The chemical problem here is one of mixed character. The target is a small, compact protein rich in lysine and arginine, with greasy and aromatic side chains set among those charges. An antibody has to satisfy positive charge and cover hydrophobic surface at the same time, and a side chain that suits one task often fails at the other.

The target is an autophagy-related protein from Mesangiospermae, the large group that holds most flowering plants. The binder is an antibody Fv, a heavy-chain variable domain paired with a light-chain variable domain. Everything below is calculated: a structure prediction model supplies the poses, and its interface score, not a laboratory assay, decides whether a candidate counts as better or worse.

Target sequence: MAKSSFKLEHPLERRQAEAARIREKYPDRIPVIVEKAERSDIPDIDKKKYLVPADLTVGQFVYVVRKRIKLSAEKAIFIFVKNTLPSTAAMMSAIYEESKDEDGFLYMTYSGENTFGSM

Starting heavy and light chains: VH: QVQLLESGGKLVKPGGSLRLSCAASGFTFKSHDMIWIRQAPGKGLEWISYIDPDGDDKIYADSLMGRFTISRDNAKNSLYLQMNSLRTEDTAVYYCAREANWPRDWDGIPGAFGHWGQGTLVTVSS VL: DIVMTQSPLSLPVTPGEPASISCRSSQSLLLENGNTNLEWYLQKPGQSPQLLIYLISIRDSGVPDRFSGSGSGTDFTLKISRVEAEDAGVYYCMQDFDNPYTFGGGTKVEIK

Here is the predicted structure of the unmutated complex.
């Protein structure tokens, strides 16, 4: 069962080339792929590729995702990195260095539940 | 280079109508959220309206009381504001603005309007 | 509507001195996972507004590091560590947490 549609749609060599190119062009930015967790009924995201400032916090990025999926303020959203819920105070640059994929992207998954669905 | 150019501002009488245009160039217009903002003489900024890339989601400030309509024509790279039942308090410079930092195929930070036009003056006076 | 209240209304500053501008929202801009968005704009004399800060603390490209934004909940601040003559103009905060988007009333920074 596929874990990332972006990885399924794009071979590794192309993903590596794109991440390297965008990091060279925008060295103060972090390339992030955002995808909905399987089985979550939270709204879909139309655009999955984000180029975020290095000093953005995880909590600030959660707001960006909320806005893009047009999630109402009373609904919860959780964003996971490698099935773990990062601190909202953490810097995206720190998360990137710790958890970037071999292709040079940081992968994040969002869900309406605070337990990452593996079922 | 990103350019936004408003036009159509002129003197109109109270109760009249006017359509403003915003011509966009130097970017993929159809991929961006757009807004209108106005500034009355000697006053601060007031957000007026928002439209999403497809024109499906339109939002208006309550102060307009349904008198204005935002629209876009993606084939012409143009944003519009139809203003009806104009009042003297609608006298202002009207700006269009585009969200910031949208590389092709990459999303940016929503709500950050980094590109503004020069504005067009609408005067509503008898 | 969320009302954004700025203070002071006018701020005369000697070049090289710091400046601080306050923006207060009529309701909390917090979500479960932290603060939301608060932006700062500068309108120099005779010009269109320009974006300085978004997401409370992130400088737009090309904005000097003497500008910094901070705040939480209802209270937000823009600081200029050493004011330069080119910093003169009217500063506006804006929230896009809820519709309609609303600006503060503005703070005019004047260089003495």
């Amino acid at each position: 069962m596929a874990k990332s549609s972006f990885k399924l749609e794009h071979p590794l060599e192309r993903r590596q080339a794109e991440a390297a190119r965008i990091r060279e062009k925008y060295p103060d930015r972090i390339p992030v792929i955002v995808e909905k967790a399987e089985r979550s009924d939270i709204p879909d995201i139309d655009k999955k590729k984000y180029l975020v400032p290095a000093d953005l916090t995880v909590g600030q990025f959660v707001y960006v995702v909320r806005k893009r999926i047009k999630l109402s303020a009373e609904k919860a959203i959780f964003i996971f990195v490698k099935n773990t819920l990062p601190s909202t105070a953490a810097m995206m640059s720190a998360i990137y260095e710790e958890s970037k994929d071999e292709d040079g992207f940081l992968y994040m998954t969002y869900s309406g539940e605070n337990t990452f669905g593996s079922m | 280079q990103v350019q936004l150019l408003e036009s159509g501002g002129k003197l109109v009488k109270p109760g009249g109508s006017l359509r403003l245009s915003c011509a966009a160039s130097g970017f993929t217009f159809k991929s961006h959220d757009m807004i209108w903002i106005r500034q009355a003489p000697g006053k601060g900024l007031e957000w007026i309206s928002y439209i999403d890339p497809d024109g499906d989601d339109k939002i208006y400030a309550d102060s307009l009381m349904g008198r204005f309509t935002i629209s876009r024509d993606n084939a012409k790279n143009s944003l519009y504001l139809q203003m009806n039942s104009l009042r003297t308090e609608d006298t202002a410079v009207y700006y269009c603005a585009r969200e910031a930092n949208w590389p092709r195929d990459w999303d940016g930070i929503p709500g950050a309007f980094g590109h503004w036009g020069q504005g067009t003056l609408v005067t509503v006076s008898s | 509507d969320i009302v954004m209240t700025q203070s002071p209304l006018s701020l005369p500053v000697t070049p090289g001195e710091p400046a601080s501008i306050s923006c207060r929202s009529s309701q909390s801009l917090l979500l479960e996972n932290g603060n939301t968005n608060l932006e700062w704009y500068l309108q120099k004399p005779g010009q269109s507004p320009q974006l300085l800060i978004y997401l409370i603390s992130i400088r737009d490209s090309g904005v000097p590091d003497r500008f910094s934004g901070s705040g939480s909940g209802t209270d937000f601040t823009l600081k200029i560590s050493r004011v330069e003559a080119e910093d003169a103009g009217v500063y506006y905060c804006m929230q896009d947490f809820d519709n309609p988007y609303t600006f503060g009333g503005g703070t005019k920074v004047e260089i003495k």

Residues are numbered sequentially along each chain as shown, not by an antibody scheme. Each candidate is compared with the reference, the best design so far. At the outset the model cannot place the antibody on the target with any confidence, so the first contacts are unknown.

## Candidate 1: light-chain Ile58Met

The mutation light-chain Ile58Met, in CDR-L2, is predicted to be harmless, and the reference stays as it was. It swaps a branched hydrophobic side chain for a longer, more flexible one. Hydrophobic character is kept, which may be why little changes, but there is no reliable pose to check this against.

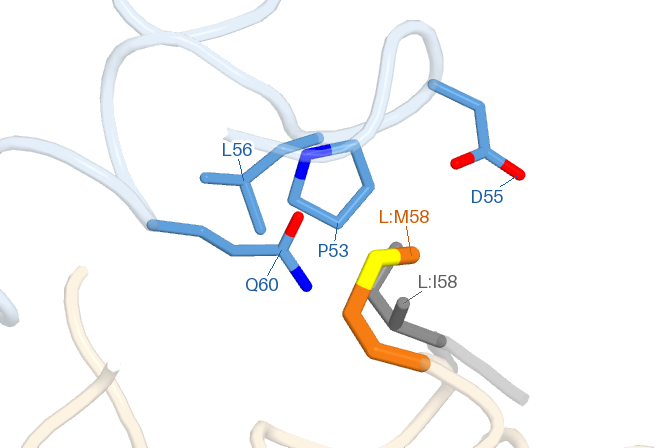
Light-chain Ile58Met, with the old side chain in gray, the new one in orange and the target's Pro53, Asp55, Leu56 and Gln60 in blue. Dashes in these pictures mark polar contacts in a single prediction; some don't hold up in repeat predictions, and the text doesn't count them.

## Candidate 2: heavy-chain Ile109Pro

Heavy-chain Ile109Pro, in CDR-H3, leaves the modelled interaction about as strong as before. The reference is unchanged. Proline is smaller than isoleucine and stiffens the backbone, so a shift might be expected in a long loop. None appears, and without a trustworthy pose the contacts cannot say why.

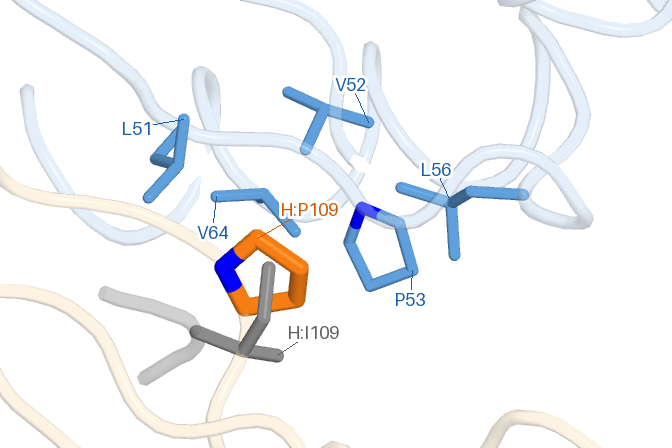
Heavy-chain Ile109Pro near the target's Leu51, Val52, Pro53, Leu56 and Val64.

## Candidate 3: heavy-chain Asp107Ile/light-chain Ser57Val

Together, heavy-chain Asp107Ile (CDR-H3) and light-chain Ser57Val (CDR-L2) are predicted to diminish binding, so the reference stays. One mutation removes a negative charge and the other a hydroxyl group, each in favor of a hydrophobic side chain. Losing polar character may hurt against so basic a protein, but the pair cannot be separated.

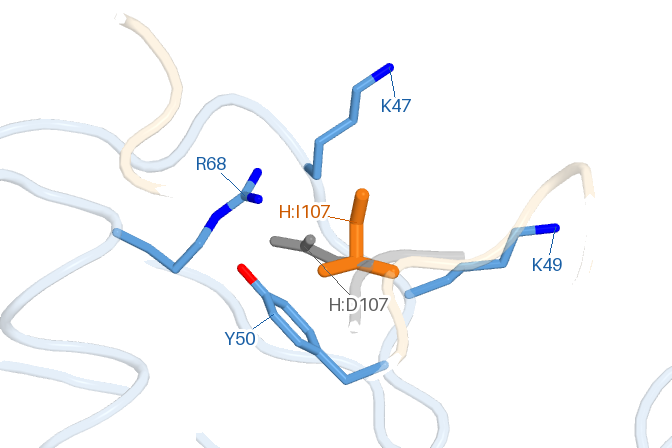
Heavy-chain Asp107Ile near the target's Lys47, Lys49, Tyr50 and Arg68.

## Candidate 4: heavy-chain Gly108Ile

The modelled interaction gets weaker with heavy-chain Gly108Ile, a single mutation in CDR-H3, and the reference is kept. Glycine has no side chain and gives a loop freedom; isoleucine is bulky and branched. The added bulk may not suit the loop as it stands, though no dependable contacts exist to confirm it.

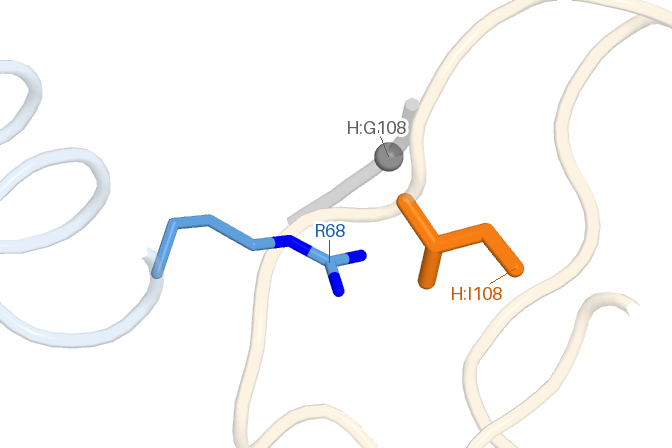
Heavy-chain Gly108Ile near the target's Arg68.

## Candidate 5: heavy-chain Trp106Val/light-chain Tyr54Ile

Heavy-chain Trp106Val, in CDR-H3, and light-chain Tyr54Ile, in the framework beside CDR-L2, are jointly predicted to be harmful. The reference does not move. Both mutations trade a large aromatic ring for a smaller aliphatic group, and the lost aromatic surface may matter. Which position is responsible remains open.

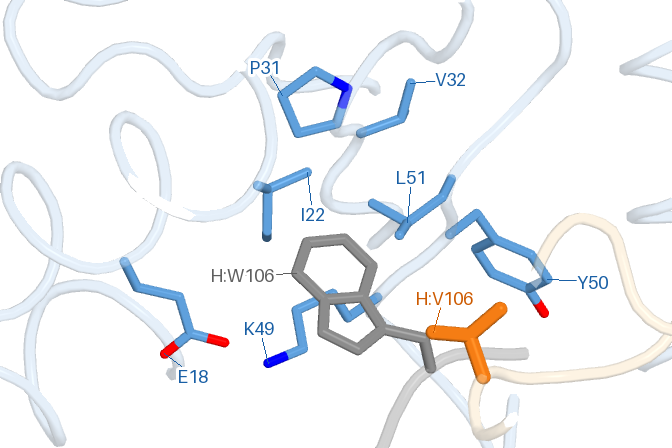
Heavy-chain Trp106Val near the target's Glu18, Ile22, Pro31, Val32, Lys49, Tyr50 and Leu51.

## Candidate 6: heavy-chain Asp52Leu/heavy-chain Trp106Leu/light-chain Asp96Leu

This candidate places leucine at heavy-chain Asp52 (CDR-H2), heavy-chain Trp106 (CDR-H3) and light-chain Asp96 (CDR-L3). It is predicted to diminish binding, and the reference stands. Two acidic side chains disappear, which plausibly costs attraction to a lysine-rich surface. With three mutations made at once and no firm pose, that is only a suspicion.

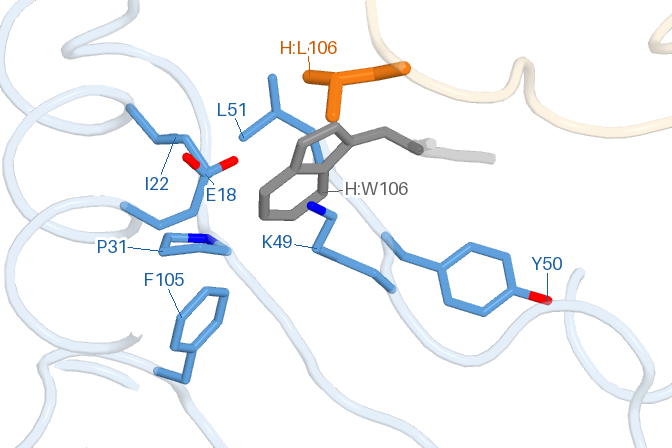
Heavy-chain Trp106Leu near the target's Glu18, Ile22, Pro31, Lys49, Tyr50, Leu51 and Phe105.

## Candidate 7: heavy-chain Asp57Gly/light-chain Tyr101Gln

Heavy-chain Asp57Gly (CDR-H2) with light-chain Tyr101Gln (CDR-L3) makes no real difference to predicted binding, and the reference carries on. An acid and an aromatic ring are both given up. Either neither side chain matters much in this context or their effects cancel; the missing contacts leave that undecided.

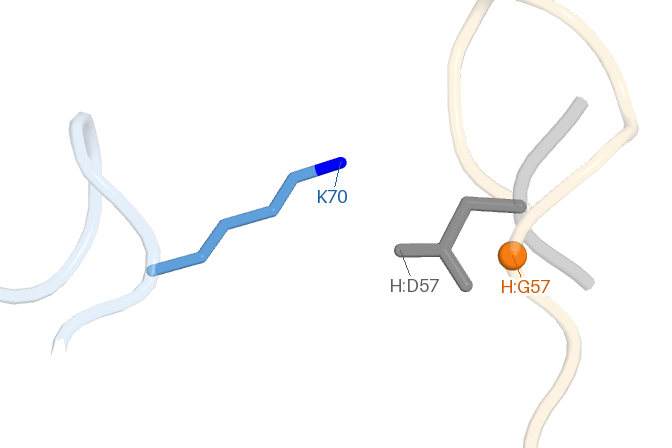
Heavy-chain Asp57Gly near the target's Lys70.

## Candidate 8: heavy-chain Trp106Asp/heavy-chain Asp107Tyr/heavy-chain Gly108Val

Three neighbors in CDR-H3 change together: heavy-chain Trp106Asp, Asp107Tyr and Gly108Val. They are predicted to boost binding, and this candidate becomes the new reference.

Contacts can now be read. Asp106 forms a salt bridge with the target's Lys49. Tyr107 hydrogen-bonds to the target's Glu18 and lies against its Ile22, Lys49, Tyr50, Leu51 and Phe105. Val108 rests on the target's Lys47 and Tyr50, while its backbone pairs with that of Lys49 and Leu51. The likely reason is a good division of labor, with acid facing lysine and an aromatic ring covering greasy surface. The credit belongs to the trio, since no mutation is tested alone.

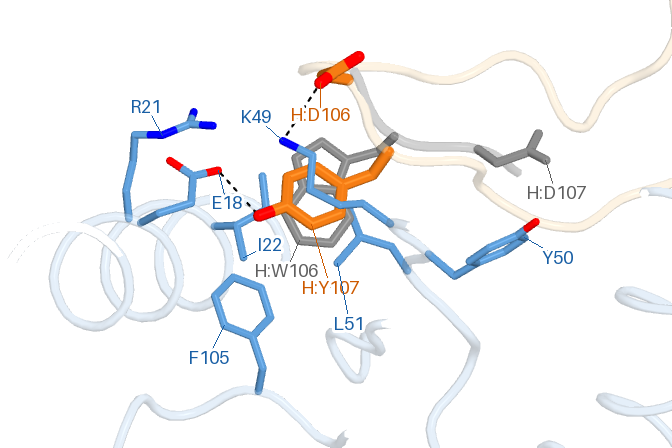
Heavy-chain Trp106Asp and Asp107Tyr near the target's Glu18, Arg21, Ile22, Lys49, Tyr50, Leu51 and Phe105.

## Candidate 9: light-chain Asn33Asp

Light-chain Asn33Asp, in CDR-L1, strengthens the modelled interaction and is carried forward as the new reference. Asn33 hydrogen-bonds to the backbone of the target's Ile77 and rests on its Thr88. Asp33 gives up those contacts for a salt bridge with the target's Arg66. Asparagine and aspartate are nearly the same size, so the gained negative charge is the probable cause.

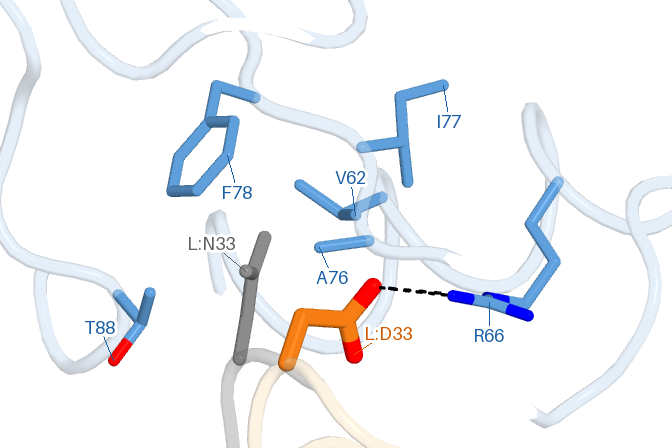
Light-chain Asn33Asp near the target's Val62, Arg66, Ala76, Ile77, Phe78 and Thr88.

## Candidate 10: heavy-chain Asp106Asn/heavy-chain Ile109Tyr/light-chain Asp33His

Heavy-chain Asp106Asn and Ile109Tyr, combined with light-chain Asp33His, are predicted to be harmful, so the reference stays. Asn106 still lies against the target's Lys49 but no longer forms the salt bridge. His33 loses the one with the target's Arg66, although it gains contact with Val62, Phe78 and Thr88 and hydrogen bonds to Ile77 and Thr88. Tyr109 keeps Leu51 and adds a hydrogen bond to the target's Arg29. The new contacts apparently do not repay the lost charge pairing, though the three effects are entangled.

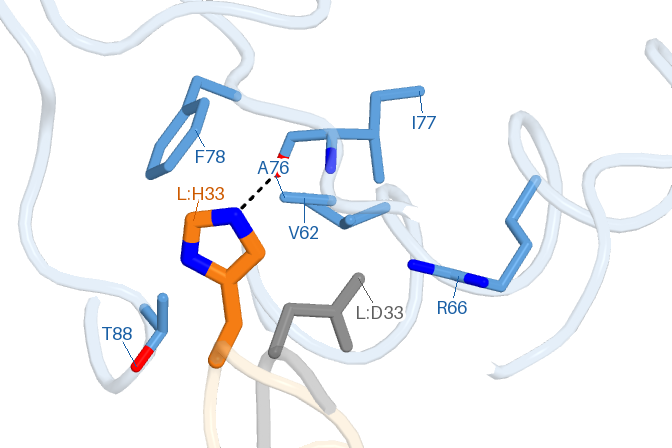
Light-chain Asp33His near the target's Val62, Arg66, Ala76, Ile77, Phe78 and Thr88.

## Candidate 11: heavy-chain Trp102Tyr/light-chain Asn37Met

With heavy-chain Trp102Tyr (CDR-H3) and light-chain Asn37Met (CDR-L1), the modelled interaction gets much weaker. The reference is retained. Trp102 has no lasting contact with the target, whereas Tyr102 reaches its Tyr26. Met37 stays against the target's Tyr63, just as Asn37 does. Nearby, light-chain Asn35 loses its packing against Gly59. These modest shifts do not explain so large a drop.

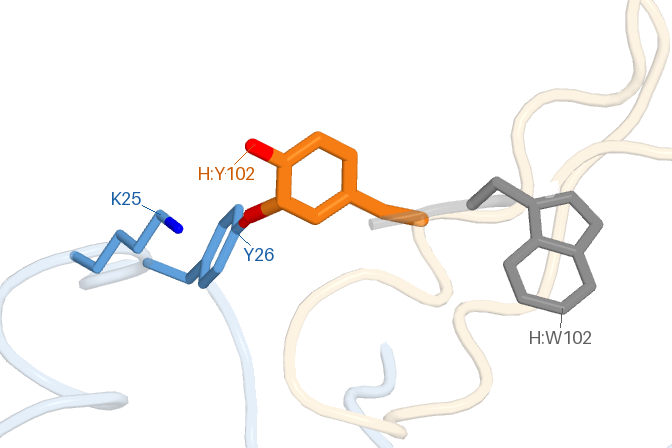
Heavy-chain Trp102Tyr near the target's Lys25 and Tyr26, with the old binder laid onto the new pose.

## Candidate 12: heavy-chain Pro103Val/light-chain Asn35Ser

Heavy-chain Pro103Val (CDR-H3) and light-chain Asn35Ser (CDR-L1) are together predicted to boost binding by a large margin, giving a new reference. Pro103 has no steady contact, and Val103 only grazes the target's Arg68. Asn35 hydrogen-bonds to the backbone of the target's Gly59; Ser35 drops that bond and rests on Val62 and Tyr63 instead.

Elsewhere, heavy-chain Ile109 now meets the target's Tyr26, light-chain Thr36 meets Gln60 and light-chain Asp33 touches Ile77, while a few other contacts vanish. Perhaps the smaller serine allows a closer fit, but the pair shares the credit.

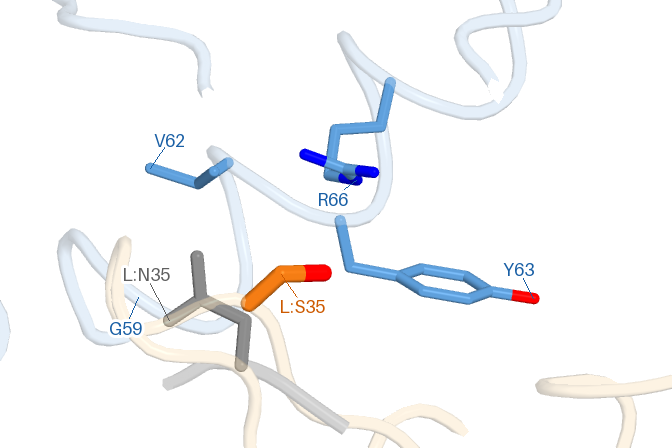
Light-chain Asn35Ser near the target's Gly59, Val62, Tyr63 and Arg66.

## Candidate 13: light-chain Thr36Ser

Light-chain Thr36Ser, in CDR-L1, is predicted to be harmless; the reference remains in place. Thr36 rests on the target's Gln60, while Ser36 makes only light contact with Gly59 and Tyr63. Light-chain Asp33 also loses its contacts with Ile77, and heavy-chain Val108 gains Arg68. Both side chains are small and carry a hydroxyl, which fits the flat result.

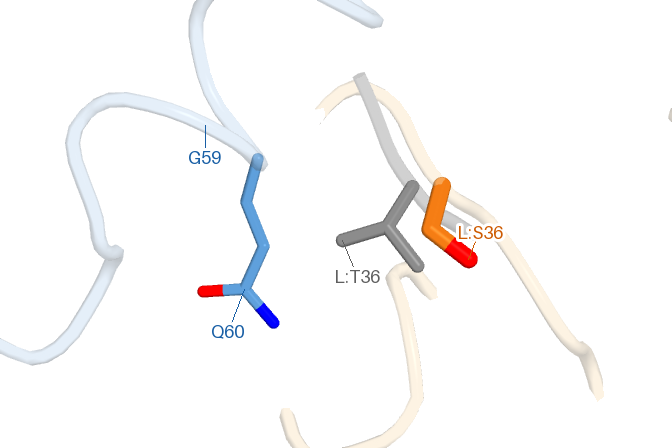
Light-chain Thr36Ser near the target's Gly59 and Gln60.

## Candidate 14: heavy-chain Val103Ala/heavy-chain Pro110Ser/light-chain Leu31Val

Heavy-chain Val103Ala and Pro110Ser, both in CDR-H3, join light-chain Leu31Val in CDR-L1. Predicted binding falls sharply, and the reference holds. Ala103 loses the faint touch on the target's Arg68. Pro110 lies against the target's Val52 and Val64, but Ser110 keeps only Val64. Val31 has a looser hold on Arg66 than Leu31. All three mutations trim hydrophobic surface, a plausible shared cause that cannot be assigned to one position.

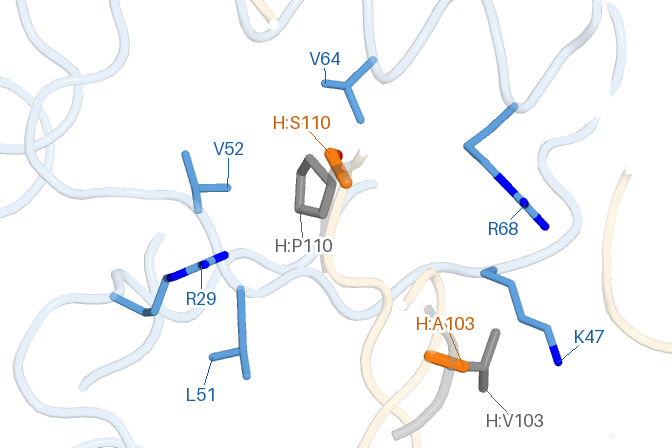
Heavy-chain Val103Ala and Pro110Ser near the target's Arg29, Lys47, Leu51, Val52, Val64 and Arg68.

## Candidate 15: heavy-chain Asp106Ser/light-chain Ile58Val

Heavy-chain Asp106Ser and light-chain Ile58Val are predicted to diminish binding, leaving the reference untouched. Ser106 loses the salt bridge with the target's Lys49 and keeps just a light contact. Val58 still meets the target's Pro53 but no longer reaches Leu56. Lost charge and lost hydrophobic reach may both contribute.

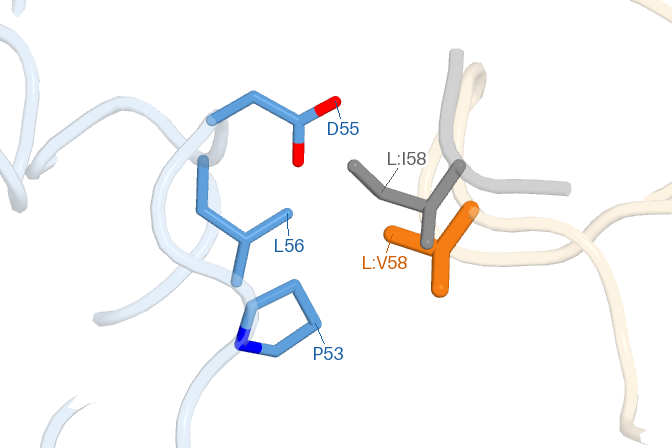
Light-chain Ile58Val near the target's Pro53, Asp55 and Leu56.

## Candidate 16: heavy-chain Tyr107Trp/heavy-chain Ile109Tyr/light-chain Ile56His

Heavy-chain Tyr107Trp and Ile109Tyr, with light-chain Ile56His in CDR-L2, are predicted to be harmful as a group, and the reference stays. Trp107 keeps the contacts of Tyr107 and adds the target's Pro31. Tyr109 and His56 touch the same target residues as their predecessors. What disappears is nearby: heavy-chain Asp105 loses its salt bridge with the target's Lys25 and its hydrogen bond to Tyr26. Added bulk in CDR-H3 may disturb that neighbor.

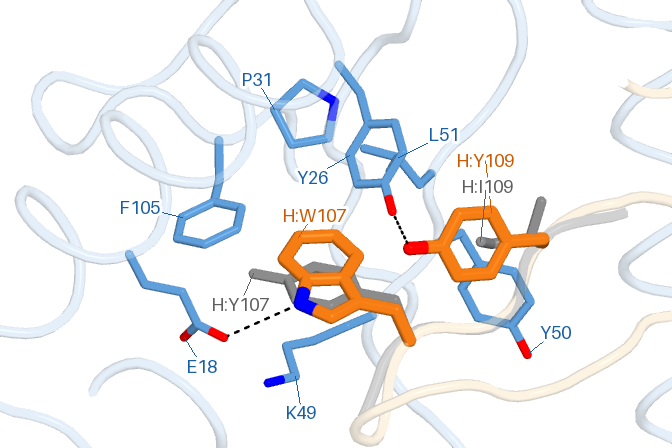
Heavy-chain Tyr107Trp and Ile109Tyr near the target's Glu18, Tyr26, Pro31, Lys49, Tyr50, Leu51 and Phe105.

## The final design

The overall best is candidate 12, predicted to bind far better than the starting design and now placed with confidence.

Final heavy and light chains: VH: QVQLLESGGKLVKPGGSLRLSCAASGFTFKSHDMIWIRQAPGKGLEWISYIDPDGDDKIYADSLMGRFTISRDNAKNSLYLQMNSLRTEDTAVYYCAREANWVRDDYVIPGAFGHWGQGTLVTVSS VL: DIVMTQSPLSLPVTPGEPASISCRSSQSLLLEDGSTNLEWYLQKPGQSPQLLIYLISIRDSGVPDRFSGSGSGTDFTLKISRVEAEDAGVYYCMQDFDNPYTFGGGTKVEIK

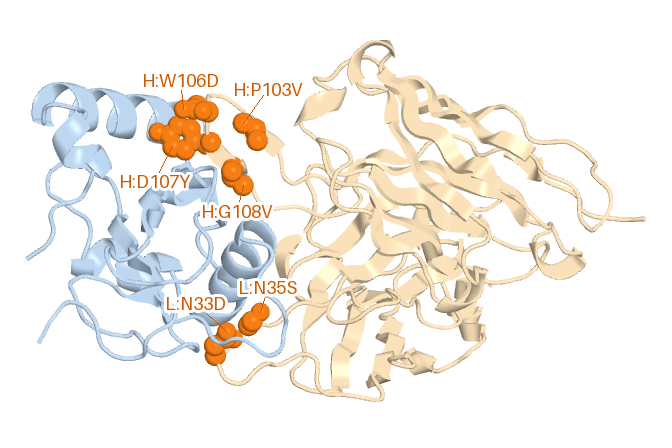
The whole final complex, target in pale blue and binder in pale orange, with the side chains that differ from the start as orange spheres.

## What this target wants from a binder

The predictions favor acids facing the target's basic residues. Light-chain Asp33, opposite Arg66, has the clearest support, because it helps as a single mutation. Heavy-chain Asp106, opposite Lys49, is next: every replacement tried there after the pose becomes clear falls in a weaker candidate, though always in company. Heavy-chain Asp105 pairs with Lys25, and light-chain Asp96 with Lys67. Heavy-chain Asp52 and Asp57 both reach Lys70, yet losing Asp57 alongside another mutation costs nothing early on.

Between these charges, the predictions favor hydrophobic and aromatic cover. Heavy-chain Tyr107 spans Ile22, Tyr50, Leu51 and Phe105, and tryptophan there brings no evident gain. Heavy-chain Val108, Ile109 and Pro110 continue the greasy strip, as do light-chain Leu55 and Ile58 around Leu56. In CDR-L1, small polar side chains suit positions 35 and 36, beside Val62, Tyr63 and Gln60.

What the predictions advise against is neutralizing the acids at heavy-chain 106 or light-chain 33, trimming the hydrophobic contacts of CDR-H3, and crowding that loop with extra bulk. The last two warnings rest largely on combined mutations, so they are leads to test singly, not settled rules.